# A helical minibinder against a bacterial GTP-binding protein

The binder covers a loop-rich surface of a GTP-binding protein from Gammaproteobacteria, where charged side chains lie among small hydrophobic patches. It has 78 residues and meets this surface with two helices.

Target sequence, possibly a single domain: MSELAKKICLIGDFGVGKTSLVRRCVSNIFSDDYITTVGVKIETKIINLDHENSLKLIIWDIAGTDNLDNLKMSYLQGASGYILVADGTRRNTLTSALALKQEVDLRLNTPPYQLLLNKADLLADWELEEDDYLMLKEKGIHFRKSSALTGFAVEEAFEKLARVL

Starting binder: SEALREKYQAKFAEERARYLRRSAELTRQLRALERSPDYDPERARSLLAQRDQLDDELFDREQELKRQYRREAAEEAQ

A model of the two together, with the target as the first chain:
């Protein structure tokens, strides 16, 4: 019946695997995207909120970076929320993700977010430990683990975000 | 059929095992590089790109296996 459209951004450091996670969730359909040469790829995903209502997510997949320059900050304009991705086998990408979060929250006045700790399938190489989780808890930051073997965590992140936008 | 389902479950498992082995190997190479006093950002970016390529290759192979399974299942139903 009614359909809303909301913009969200996908951000994270180089090589955390964020675009691959989105590809697994949106690959069943869609449009070619013209903006890959300027450091962003735009995808869409429809979330069914109930039998009669859906939300169209306009996903701005921003090229991996450890900081947001003025161009990438402009891509955040109009975003209602964001997904932040870190690589759990590389602790420095969590540090970078939290720095990016601080910049996004300042620019967008702390919008709804989801944090994904990716590469959870690489159990023996997982680098994050209890001190990392305690630090996130102290900052009030909720997270999910995700992997390329399943799309469930990223699907769940999209759905949770959609329900608060 | 059950035999067809088992055939493809084995094929999916083989692809996923190959992916995990190769992705873990690249991750360990990245860590070795990050511990080196001669850290090379260009080589680190190359290793990260190879990991991303493995994610894409797994996805493509699984999509092809799904198509093959659907074709064979349709043929059995005739």
């Amino acid at each position: 019946m009614s359909e809303l459209a909301k913009k969200i951004c996908l951000i994270g450091d180089f090589g955390v695997g964020k675009t691959s996670l989105v590809r697994r969730c949106v690959s069943n359909i869609f449009s070619d995207d013209y903006i890959t040469t300027v450091g962003v790829k735009i995808e869409t995903k429809i979330i069914n909120l109930d039998h009669e209502n859906s939300l169209k997510l306009i996903i701005w997949d921003i090229a991996g970076t450890d900081n947001l320059d003025n161009l990438k900050m402009s891509y955040l304009q109009g975003a209602s929320g964001y997904i932040l991705v870190a690589d759990g086998t590389r602790r420095n990408t969590l540090t970078s993700a939290l720095a990016l979060k601080q910049e996004v929250d300042l620019r967008l006045n702390t919008p709804p977010y989801q944090l994904l700790l990716n590469k959870a399938d690489l159990l023996a190489d997982w680098e994050l430990e209890e001190d990392d989780y305690l630090m996130l808890k102290e900052k009030g930051i909720h997270f999910r683990k995700s992997s390329a073997l399943t799309g469930f965590a990223v699907e769940e992140a999209f759905e949770k975000l959609a329900r608060v936008l | 059929s059950e035999a067809l389902r088992e055939k493809y479950q084995a094929k999916f498992a083989e692809e996923r095992a190959r992916y995990l082995r190769r992705s873990a190997e690249l991750t360990r190479q990245l860590r070795a590089l990050e511990r080196s006093p001669d850290y090379d950002p260009e080589r680190a970016r190359s290793l990260l790109a190879q990991r991303d390529q493995l994610d894409d290759e797994l996805f493509d192979r699984e999509q092809e296996l799904k198509r093959q399974y659907r074709r064979e299942a349709a043929e059995e139903a005739q």

All structures and effects on binding here are computed predictions, not measurements. Each round adds mutations to the parent sequence, the best binder so far. Mutations always refer to the binder.

## Helix 1 and the target's L122 and L149 patches

Round 1 combines A24R and L58A. Binder A24 grazes target L122 and D125, while binder L58 brushes target R24, A148 and L149. The variant is predicted to bind far more weakly and is dropped. It has no reliable docked arrangement, and such light original contacts do not explain why.

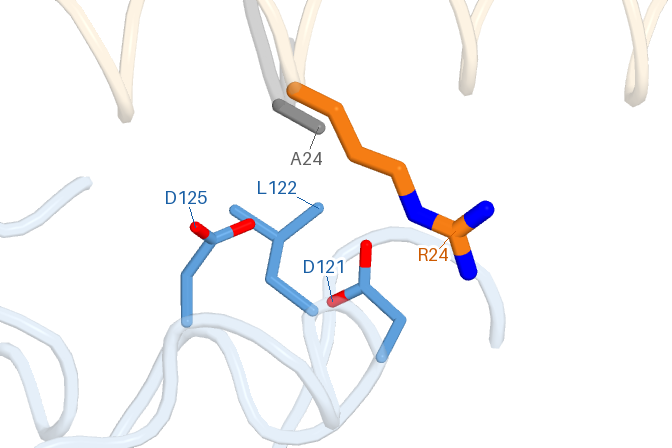
A24R laid onto the parent's pose near target D121, L122 and D125, with the old side chain gray, the new one orange and target residues blue. These views use one predicted model apiece and draw its polar contacts as dashes; the text goes by what most predictions agree on, which may be fewer bonds.

Round 2 pairs A24R with Q53E, at a helix 2 position with no lasting target contact. Predicted binding is again much weaker, with no dependable pose, and the parent stays. Suspicion falls on the shared arginine, though it is never tested alone.

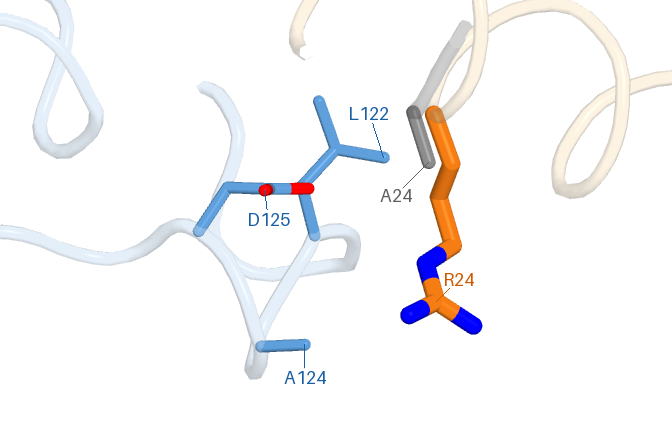
A24R beside target L122, A124 and D125.

Round 3 joins R16E to L58A. Binder R16 rests on target L149 and hydrogen-bonds to its backbone, close to the like charge of target R24. This variant is predicted to bind more weakly and is set aside. E16 still leans on L149 but lacks the hydrogen bond, A58 loses touch with the target, and binder Y19 leaves target A148. Thinner packing may be costly in this background.

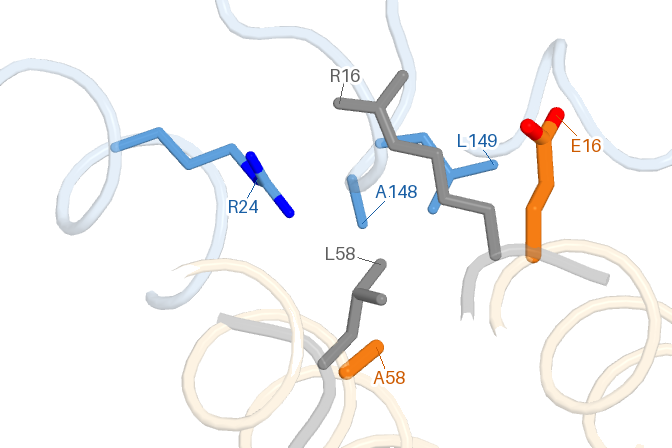
R16E and L58A with target R24, A148 and L149.

Round 4 tries R16E with S23K and Q68R. Binder S23 lies against target L122, and Q68 has no steady partner. Much weaker binding is predicted, so none is kept. Without a trustworthy pose, the loss cannot be traced to one mutation.

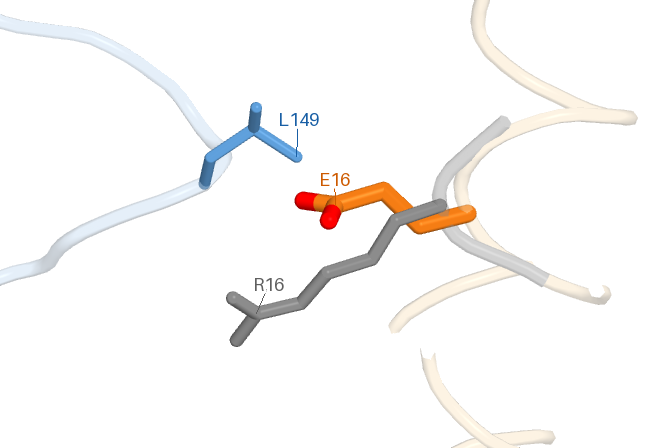
R16E laid onto the parent's pose beside target L149.

Round 5 puts S23K and A24R together, replacing small neighbors that both touch target L122. The pair is predicted to bind more tightly and becomes the parent sequence. Binder K23 forms a salt bridge with target D121 and lies along L122 and L149, despite the nearby positive K119. Binder R24 only skims target L122, A124 and D125. Elsewhere, binder R16 moves from target L149 to T150, R31 gains target E127, and Y19 leaves target A148.

Long, positive side chains plausibly suit this acidic patch, since their carbon stems can cover leucine while their tips approach carboxylates. Yet both mutations fared badly in other combinations, so the benefit may depend on the pairing.

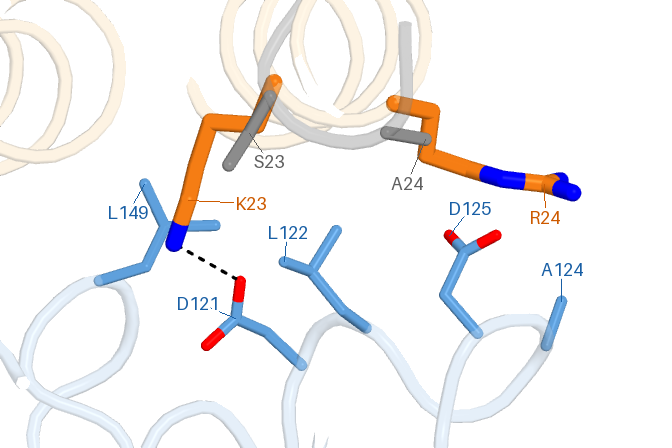
S23K and A24R with target D121, L122, A124, D125 and L149.

## Helix 2 and the charged center

Round 6 introduces R16I, D55M and D56F. Binder R16 hydrogen-bonds to the backbone of target T150, and D55 now sits against target A148 and L149, near the like-charged D121. Binder D56 hydrogen-bonds to target S20 and forms a salt bridge with target R23. The variant is predicted to bind far more weakly and is discarded. No convincing complex emerges, perhaps because hydrophobic replacements cannot satisfy these polar partners.

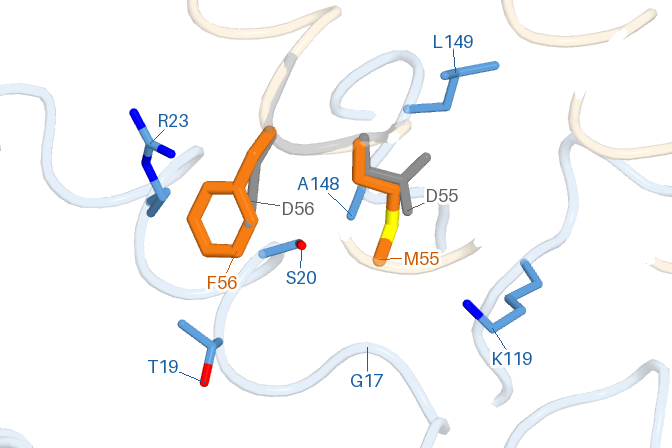
D55M and D56F laid onto the parent's pose among target S20, R23, K119, A148 and L149.

Round 7 makes R51I and F59Y. Binder R51 forms a salt bridge with target D87, hydrogen-bonds to T89 and lies against K119 and L122, close to the positive charges of both R90 and K119. Binder F59 rests on target R23 and R24. Predicted binding weakens sharply, and the parent stands. The binder shifts, with K23 leaving target L149. Y59 keeps the phenylalanine's contacts while I51 merely brushes target K119, making the lost arginine the likelier cause.

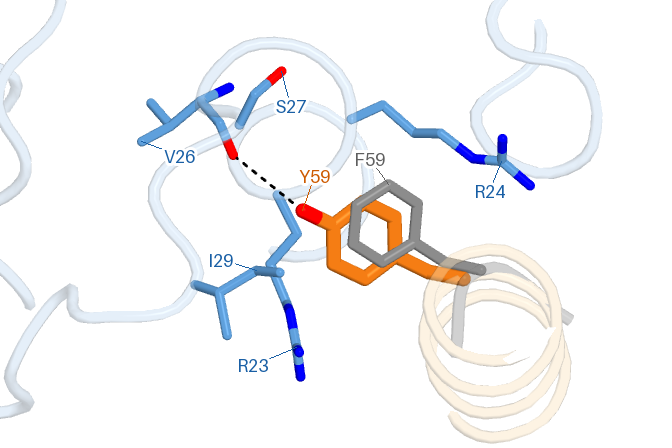
F59Y with target R23, R24, V26, S27 and I29.

Round 8 changes the same positions with R51H and F59E, replacing the partner of target D87 and the ring over target R23 and R24. This pair is also predicted to bind much more weakly and is not kept. Its placement is uncertain. Histidine is shorter than arginine and mostly neutral, so it may fail to engage D87, though losing the ring could also matter.

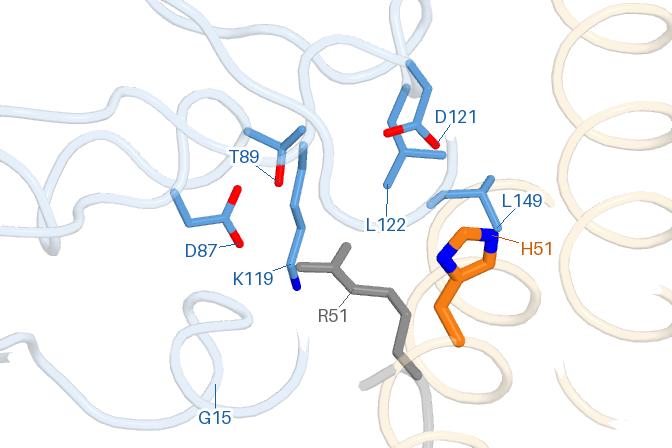
R51H near target D87, T89, K119 and L122.

## The flank around target L149 and T150

Round 9 combines R16E, L54I and Q63E. Of the old residues, only R16 steadily contacts the target, at T150. The variant is predicted to bind about as tightly as the parent, which is retained. E16 rests on T150 without the hydrogen bond, I54 grazes target L149, E63 finds no partner, and binder K23 slips off L149. Relief of repulsion from target R24 may offset the small losses.

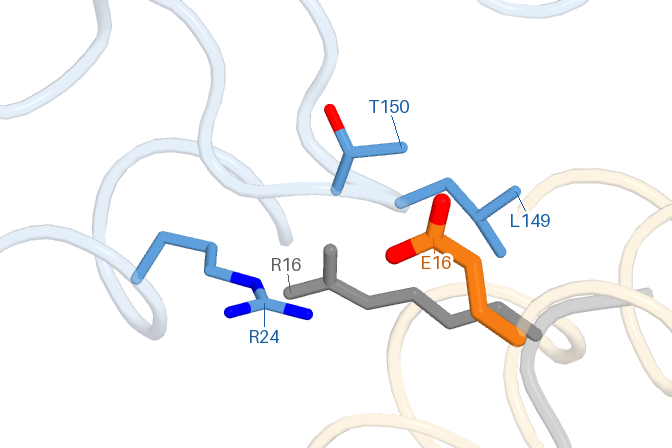
R16E with target R24, L149 and T150.

Round 10 brings Y19N, L20R and D52T. Binder Y19 lightly touches target L149, L20 nestles against target D121 and L149, and D52 forms a salt bridge with target K119. The prediction is far weaker binding, with no settled pose, and all are dropped. Giving up hydrophobic cover and a charge pair together could account for this.

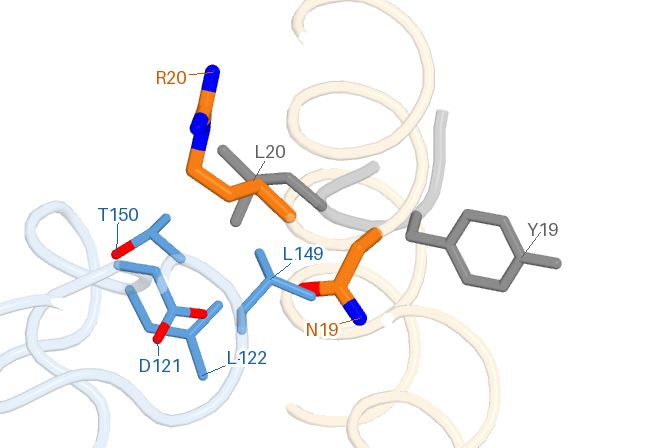
L20R and Y19N laid onto the parent's pose near target D121, L122, L149 and T150.

Round 11 tests R16K and R51N, changing the arginines that contact target T150 and D87, respectively. The variant is predicted to bind much more weakly and is rejected. It cannot be placed reliably. Since position 16 tolerates even a charge reversal in round 9, the short, neutral N51 is the stronger suspect.

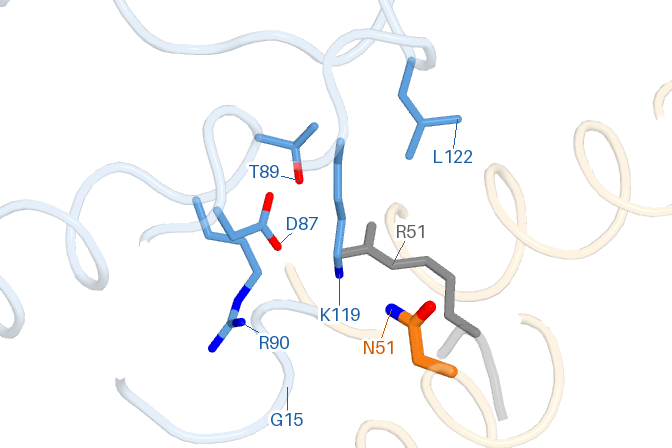
R51N among target G15, D87, T89, R90, K119 and L122.

Round 12 applies R16E, P37E and L58A. Binder R16 contacts target T150, L58 now rests on target L149, and P37, in the binder's loop, has no steady partner. Tighter binding is predicted, and this becomes the parent sequence. E16 lies against both L149 and T150, A58 just reaches L149, and E37 stays clear of the target. Binder D52 gains a backbone hydrogen bond with target S20, while binder K23 leaves L149.

R16E and L58A were unfavorable together in round 3, so the difference may lie in P37E or in the inherited K23 and R24. The contacts do not settle which.

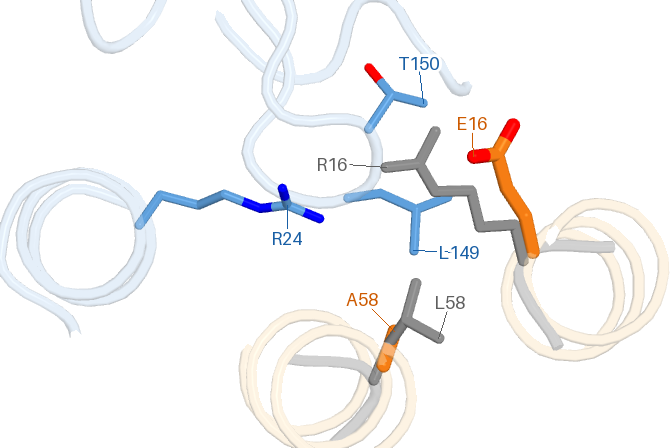
R16E and L58A with target R24, L149 and T150.

## The target's F14 loop and the interface margins

Round 13 makes R45M, R51K and D60Y. Binder R45 lies on target F14, while R51 and D60 form salt bridges with target D87 and R23, respectively. The variant is predicted to bind far more weakly and is abandoned. No credible pose remains. Lysine preserves the charge but may not reproduce arginine's forked hydrogen bonding, and the other mutations could share the blame.

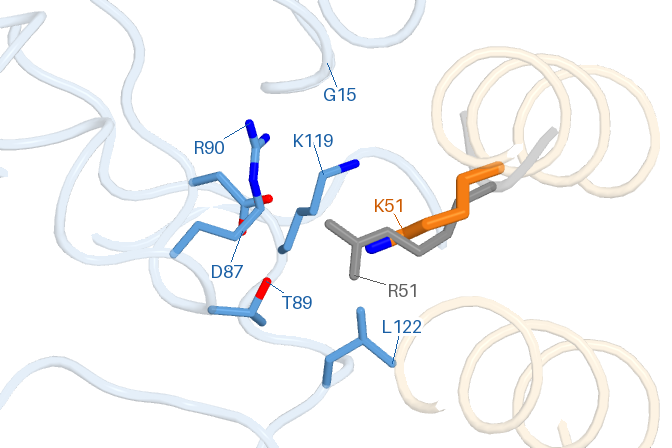
R51K laid onto the parent's pose near target D87, T89, R90, K119 and L122.

Round 14 pairs L48V with D52H. Binder L48 sits against target F14 and R90, and D52 contacts target G15, S20 and K119. Predicted binding is much weaker, with no well-defined complex, so the parent is unchanged. Valine may fall short of F14, and histidine, like threonine earlier, lacks the negative charge that complements K119.

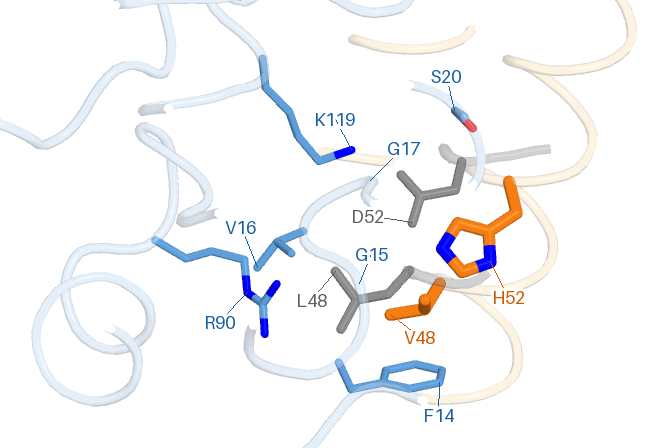
D52H and L48V laid onto the parent's pose near target F14, G15, S20, R90 and K119.

Round 15 combines Q53E and Q68R, neither replacing a steady contact. Predicted binding is essentially unchanged, and the parent is kept. The new side chains also stay off the target, which probably explains their lack of effect here.

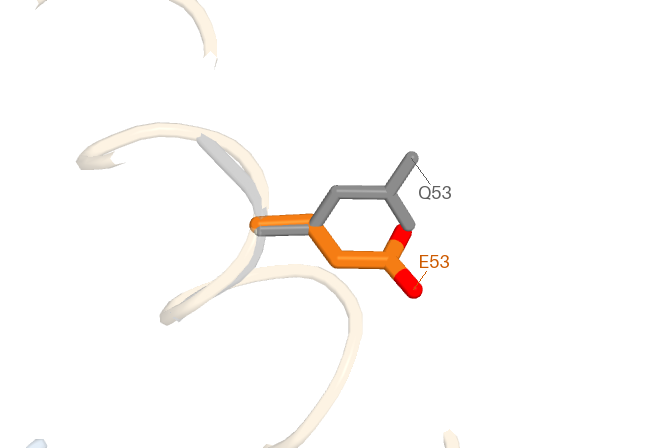
Q53E, with no target residue close enough to be drawn.

Round 16 tries R31N and D55M. Binder R31 hydrogen-bonds to the backbones of target T89 and D125 and forms a salt bridge with E127, while D55 lies against target A148 and L149. The pair is predicted to bind far more weakly and is dropped. No reliable pose is found. Asparagine probably cannot span the arginine's partners, but D55M also appeared in the much weaker round 6 variant, so either could be responsible.

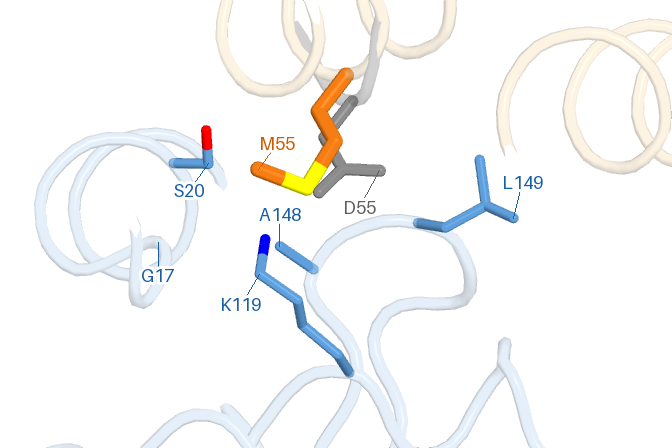
D55M laid onto the parent's pose near target G17, S20, K119, A148 and L149.

## The whole interface

The best design comes from round 12 and carries R16E, S23K, A24R, P37E and L58A. It is predicted to bind far more tightly than the starting binder, with a confidently modelled interface in which binder R24 now forms a salt bridge with target D125.

Final binder: SEALREKYQAKFAEEEARYLRRKRELTRQLRALERSEDYDPERARSLLAQRDQLDDEAFDREQELKRQYRREAAEEAQ

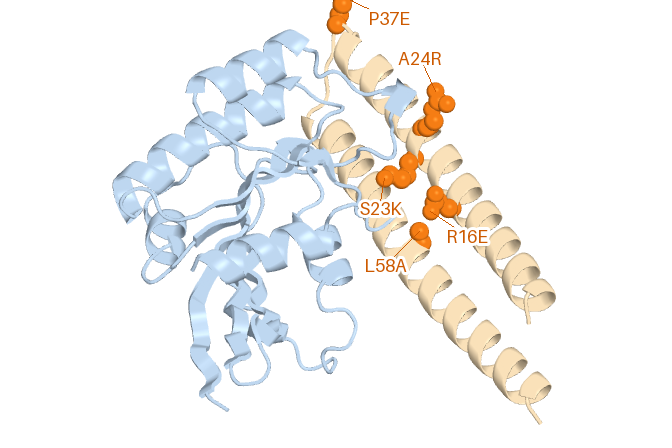
The final complex, with the target pale blue, the binder pale orange and side chains that differ from the start as orange spheres.

On helix 1, the predictions favor long, positive side chains facing the target's acidic patch: K23 and R24 together at target D121 and D125, and R31 at target E127. On helix 2, they favor arginine at position 51 for target D87 and T89, since every variant replacing it is predicted to bind far more weakly. Acidic binder residues complement the target's positive charges, with D52 at target K119, D56 and D60 at target R23, and E62 at target R24. Binder L20, L48 and F59 supply hydrophobic contact with target L149, F14 and R24, respectively.

The predictions argue against shortening binder R31 or R51, neutralizing its D52, D55 or D56, or trading away its leucines at 20 and 48. Positions 16, 53, 58 and 68 look more flexible, depending on the surrounding sequence. Because every mutation was made in company, these preferences are firmer for combinations than for single residues.